# Substitutions in a minibinder against a HEPN AbiU2-like protein

The target was a HEPN AbiU2-like domain-containing protein from Gammaproteobacteria.

Target sequence: MAKHMLSGSNQKRYFARFYLEAIENMEHDESVINRKALLAAHRESCLFHLVGAYRCFIWEVANTYDEPYDGSTSLGEFLQQASDRGKSISELQRVYQLESNQGSWLNDMIRVWQQINQVNPQANSTPKEAVNLNAIEVRVMTDIDEFAQLHDWYNNLSNMIDEIRQLLSEW

Starting binder sequence: NSDERIDEAMDELAEIADKYGDEEARALAQKKIDEVRSTKDLKKRKKLKSKALNAVLSLAGKKSKEFEDAVFQLAYNYDYDN

All structures and binding effects described here were predicted by computation, not measured.

1. Tyr80Asp was predicted to weaken binding relative to the starting design. Tyr80, near the end of the binder's fourth helix, had only grazed the target's Ser7 and Gln11. With a short, negatively charged aspartate in its place, the binder could not be positioned reliably on the target. Such faint original contacts did little to explain the loss, and tyrosine stayed.

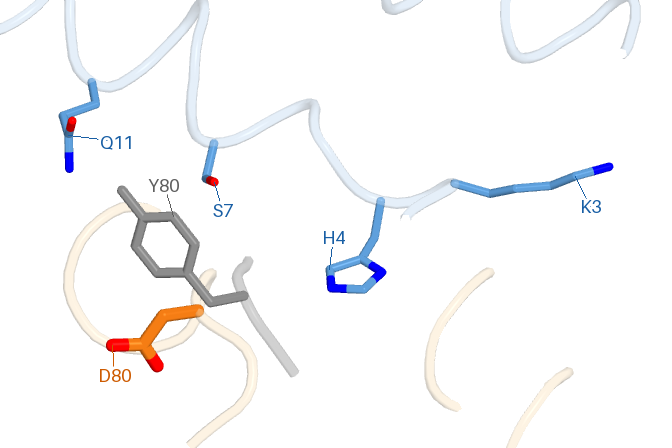
Tyr80Asp, with the old side chain in gray, the new one in orange, and the target's Lys3, His4, Ser7 and Gln11 in blue. In every panel, a dashed line is a polar contact in that particular model; a bond that most other predictions lack is treated as absent in the text.

2. Ser58Ala ranked higher than the starting design and became the best design so far. On the binder's third helix, Ser58 had both rested against the target's Asp162 and hydrogen-bonded to it. Alanine gave up the bond but kept the packing, while the binder's Gln73 gained contact with the target's Tyr14. Alanine suits helices better than serine does, which may have outweighed the lost bond.

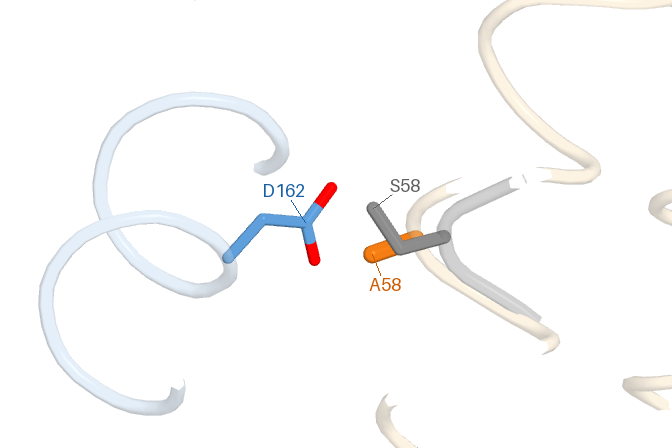
Ser58Ala beside the target's Asp162.

3. Asp69Gly was predicted to boost binding further and was carried forward. Asp69, on the fourth helix, had formed a salt bridge with the target's Arg17 but also sat near its negatively charged Glu21. Glycine only brushed the target's Tyr14 and Arg17. However, Arg17 now hydrogen-bonded to the backbone of the binder's Lys65 and packed against its Phe72, although the binder's Gln73 lost contact with Tyr14. Removing the aspartate probably relieved charge repulsion and let Arg17 settle against other partners.

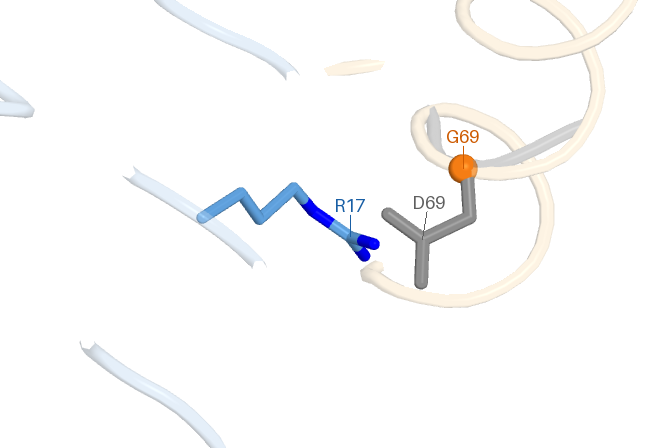
Asp69Gly shown with the target's Arg17.

4. With Ala75Asp, predicted binding improved, and this mutant became the best design so far. Ala75, on the fourth helix, had made no consistent contact with the target. The aspartate reached the target's Asn10 and formed a hydrogen bond. A carboxylate is a good acceptor for an asparagine's amide hydrogens, so the gain plausibly came from giving an idle position a polar partner.

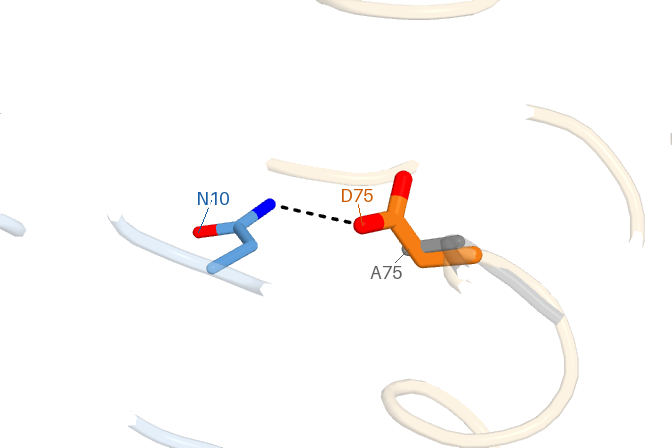
Ala75Asp next to the target's Asn10.

5. Lys65Phe was a far poorer predicted binder than the best design so far. Lys65, on the fourth helix, had formed a salt bridge with the target's Glu24 as well as the backbone hydrogen bond to its Arg17. The mutant yielded no trustworthy binding arrangement, so its contacts were unknown. Phenylalanine cannot pair with a negative charge as lysine does, making the missing salt bridge a likely contributor.

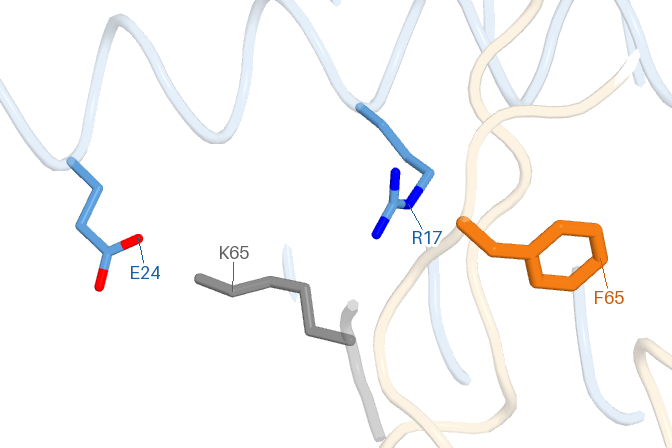
Lys65Phe laid onto the earlier design's pose, with the target's Arg17 and Glu24.

6. Phe72Asn was predicted to diminish binding greatly. From the fourth helix, the ring of Phe72 had lain against the target's Asn10, Arg13, Tyr14 and Arg17. Asparagine retained only the contact with Tyr14. A broad aromatic face can pack against both a tyrosine ring and long arginine side chains, and a small polar amide apparently could not cover the same surface.

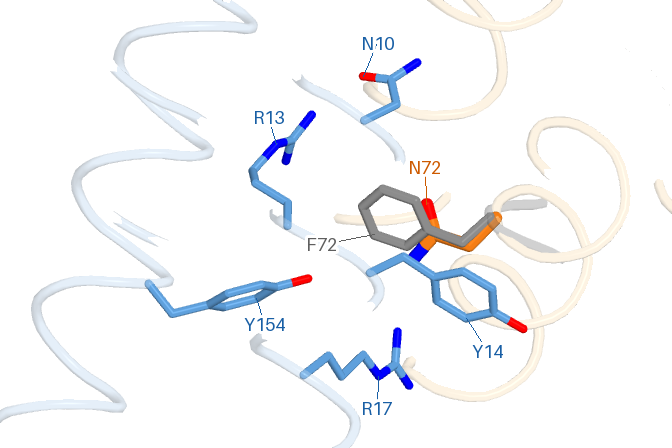
Phe72Asn among the target's Asn10, Arg13, Tyr14, Arg17 and Tyr154.

7. The Ala58Asn mutant ranked lower, so alanine was retained. Asparagine packed against the target's Asp162 just as alanine had, and the contacts alone did not account for the difference. Like the original serine, asparagine is more polar than alanine and less inclined to form a helix, which may have counted against it on the third helix.

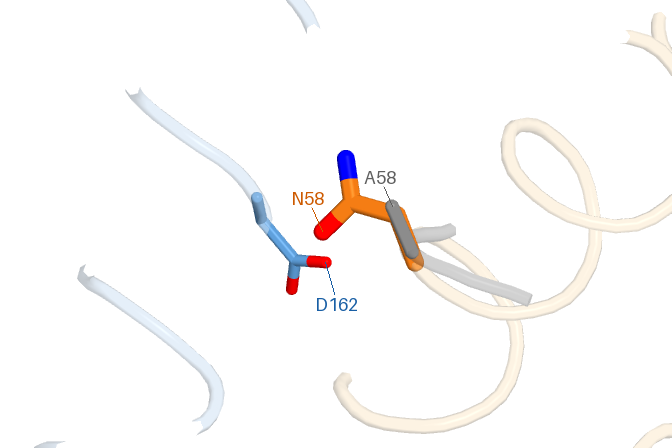
Ala58Asn alongside the target's Asp162.

8. Predicted binding was sharply reduced by Ala58Leu. Leucine kept the contact with the target's Asp162 and extended to its Gln166, so touching more of the target did not help. Because leucine is comfortable in helices, helix preference alone could not explain this position. More likely, a bulky hydrophobic group fitted poorly against these polar residues, where alanine's methyl group allowed a close approach.

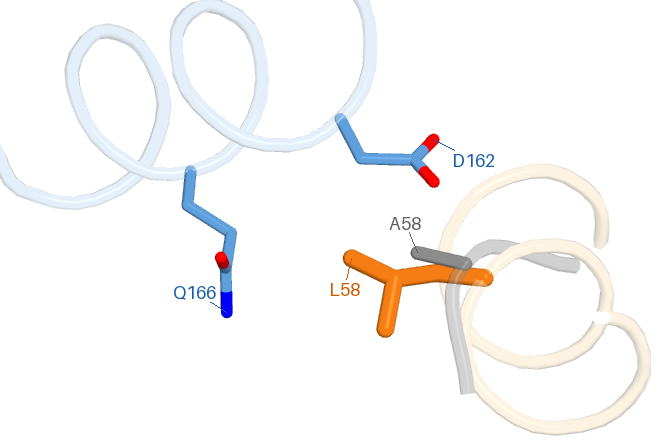
Ala58Leu with the target's Asp162 and Gln166.

9. Asn54Trp ranked far lower than the best design so far. Asn54, on the third helix, had hydrogen-bonded to the target's Asn10 and Arg165 and also packed against Arg165. Tryptophan still lay against Arg165 and reached the target's Leu6 and Glu60, but the hydrogen bonds were gone. The compact amide seemed to supply a polar link that the large ring's extra surface could not replace.

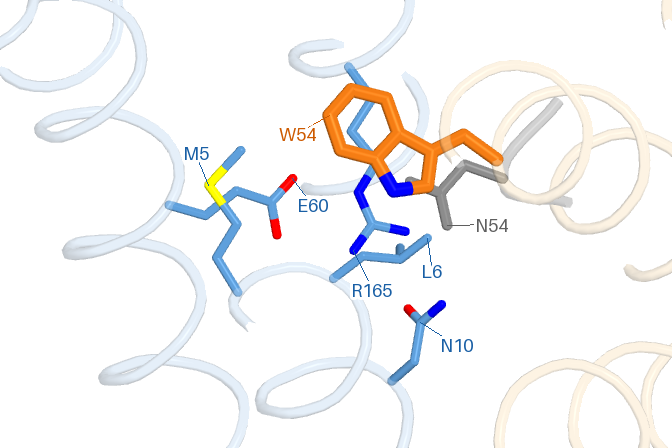
Asn54Trp among the target's Met5, Leu6, Asn10, Glu60 and Arg165.

10. Phe72Ile was predicted to weaken binding substantially. Isoleucine held on to the target's Arg13 and Tyr14 but lost the ring's contacts with Asn10 and Arg17. Elsewhere, the binder's Glu68 gained a salt bridge to Arg13, its Gln73 packed against Tyr14, and its Asp75 against Asn10. These additions did not compensate, suggesting that position 72 needed phenylalanine's flat shape and reach as well as its hydrophobicity.

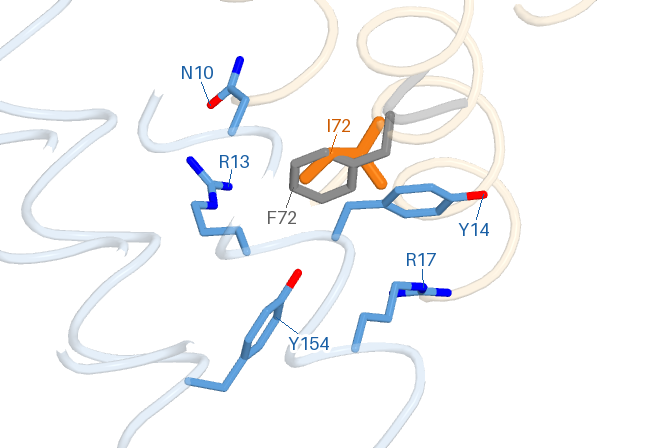
Phe72Ile shown with the target's Asn10, Arg13, Tyr14, Arg17 and Tyr154.

11. Tyr80Phe left predicted binding essentially unchanged, and the substitution was not adopted. In the best design so far, Tyr80 had no persistent contact with the target, and neither did phenylalanine. The hydroxyl group therefore looked dispensable. Taken with the earlier aspartate mutant, this hinted that the end of the fourth helix preferred a ring or disfavored a negative charge, for reasons the contacts did not reveal.

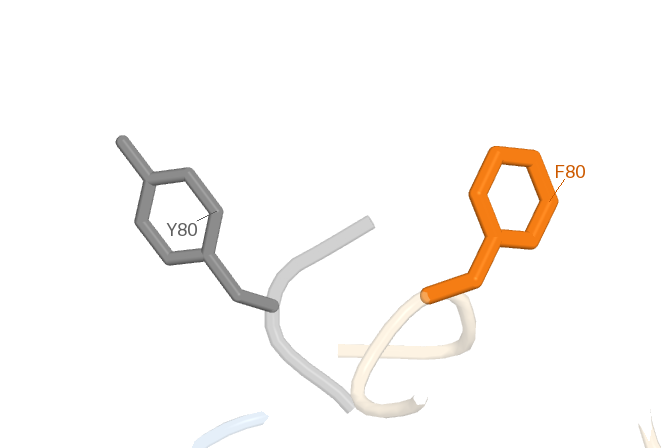
Tyr80Phe, with the old binder laid onto the new pose and no target residue near enough to be drawn.

12. Gly69Trp made a poorer predicted binder. Where glycine had hardly touched the target, tryptophan packed against its Tyr14, Arg17, Phe18 and Glu21, and the binder's Lys65 gained a salt bridge with Glu21. Yet the binder's Phe72 lost its contact with Arg17. The large side chain may have won its new contacts by disturbing a more valuable arrangement around that arginine.

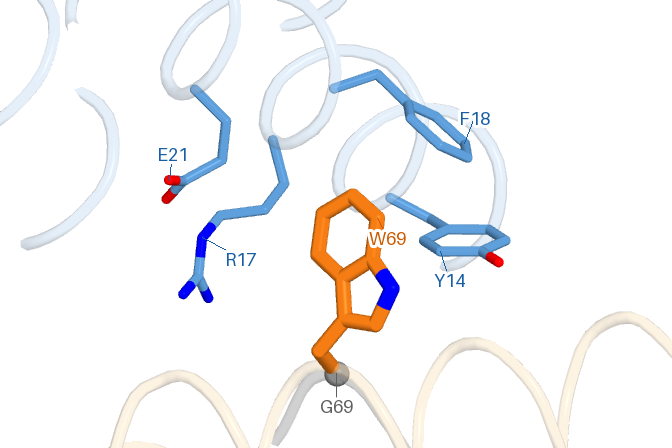
Gly69Trp beside the target's Tyr14, Arg17, Phe18 and Glu21.

13. Asp75Ser was predicted to diminish binding. The aspartate's hydrogen bond to the target's Asn10 disappeared, and serine made only glancing contact with that residue. Serine can form hydrogen bonds, but it is shorter and uncharged. As with the original alanine, the likely shortcoming was the lack of a strong acceptor within reach of Asn10, and aspartate remained.

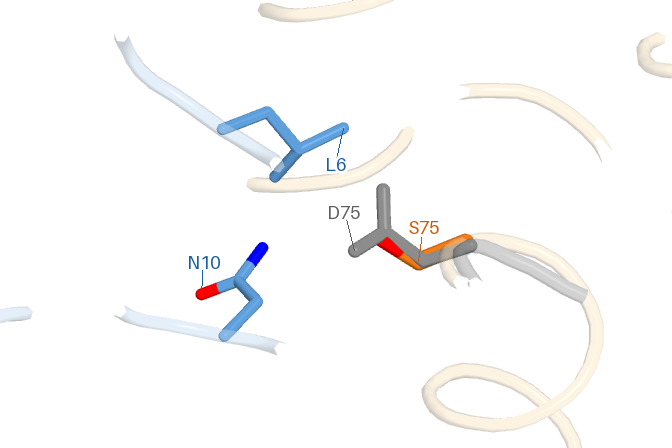
Asp75Ser with the target's Leu6 and Asn10.

14. For Phe72Val, predicted binding was greatly reduced. The binder shifted on the target, and valine packed against the target's Asn10, Gln11 and Tyr14, losing Arg13 and Arg17. The binder's Leu57 now touched Asn10, its Lys65 touched Tyr14, and its Gly61 backbone hydrogen-bonded to Arg17. In exchange, the binder lost Ala58's packing against the target's Asp162, the Lys65 backbone bond to Arg17, and Glu68's hydrogen bond to the target's Tyr154. The phenylalanine ring thus appeared to help hold the wider interface in register.

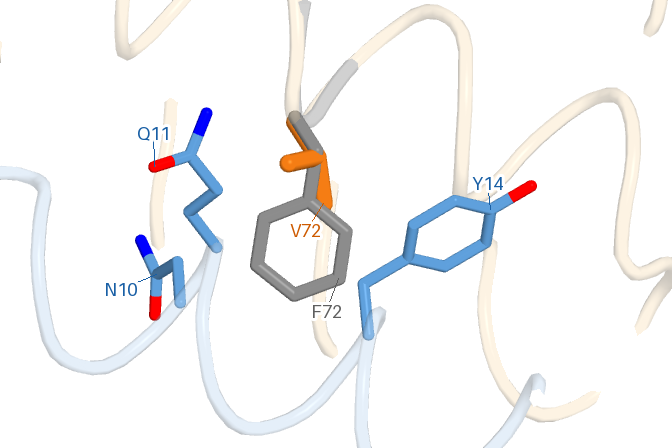
Phe72Val, with the old binder laid onto the new pose, near the target's Asn10, Gln11 and Tyr14.

15. Gly69Asp, which restored the starting residue, ranked lower. The salt bridge to the target's Arg17 returned, along with the unfavorable closeness to its Glu21 and the contact between the binder's Gln73 and the target's Tyr14. Arg17 again lost its links to the binder's Lys65 backbone and Phe72. This mirrored the earlier exchange, now with Asp75 present, and supported the idea that the salt bridge cost more than it provided.

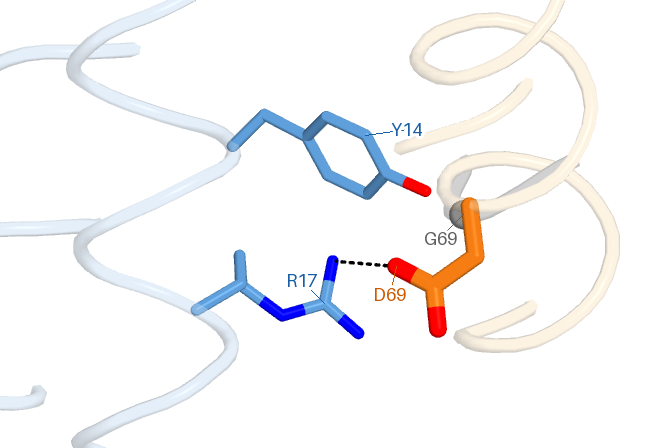
Gly69Asp next to the target's Tyr14 and Arg17.

16. Glu68Tyr was a much poorer predicted binder and was not kept. Glu68, on the fourth helix, had formed a salt bridge with the target's Arg17 and a hydrogen bond with its Tyr154. Tyrosine replaced these with packing against the target's Tyr14 and Arg17, while the binder's Lys65 came to touch the target's Glu21. A neutral ring was apparently a poor substitute for a carboxylate that could satisfy both a positive charge and a hydroxyl group.

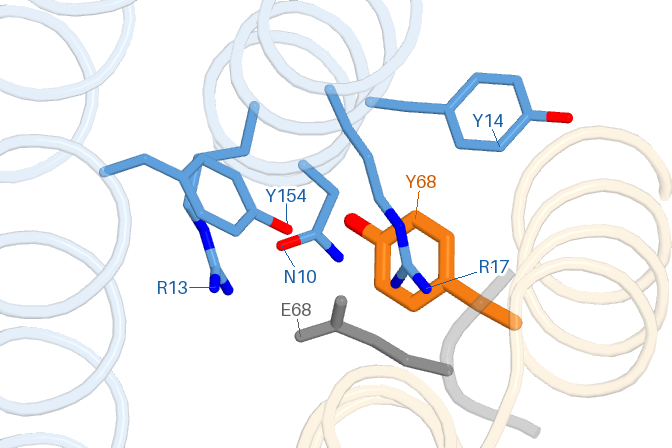
Glu68Tyr among the target's Asn10, Arg13, Tyr14, Arg17 and Tyr154.

The best design overall was Ser58Ala/Asp69Gly/Ala75Asp. It ranked far higher than the starting design, and its interface was predicted with confidence.

Final binder sequence: NSDERIDEAMDELAEIADKYGDEEARALAQKKIDEVRSTKDLKKRKKLKSKALNAVLALAGKKSKEFEGAVFQLDYNYDYDN

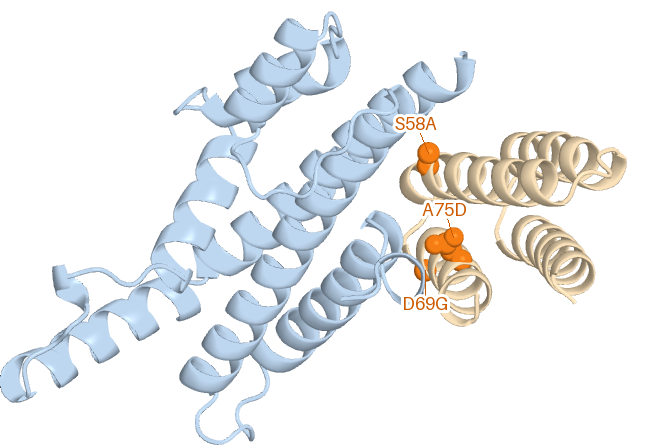
The whole final complex, with the target in pale blue, the binder in pale orange, and the side chains that differ from the start as orange spheres.

Against this target, the predictions favored an aromatic anchor surrounded by well-matched polar groups on the binder's third and fourth helices. The anchor was Phe72, set against the target's Asn10, Arg13, Tyr14 and Arg17, where asparagine, isoleucine and valine all ranked far lower. The binder's Tyr76 added packing against the target's Gln11, Tyr14 and Phe15, although no substitution tested its importance.

Around the anchor, the predictions favored asparagine at binder position 54 for the target's Asn10 and Arg165, lysine at 65 for its Glu24, glutamate at 68 for its Arg17 and Tyr154, and aspartate at 75 for its Asn10. Positions 58 and 69 did best when small, with alanine against the target's Asp162 and glycine apparently leaving room for its Arg17. Position 80 accepted tyrosine or phenylalanine, but fared worse with aspartate.

The changes to avoid, by these predictions, were shrinking the anchor, adding bulk at 58 or 69, placing a negative charge near the target's Glu21, and trading the polar side chains at 54, 65 or 68 for aromatic rings.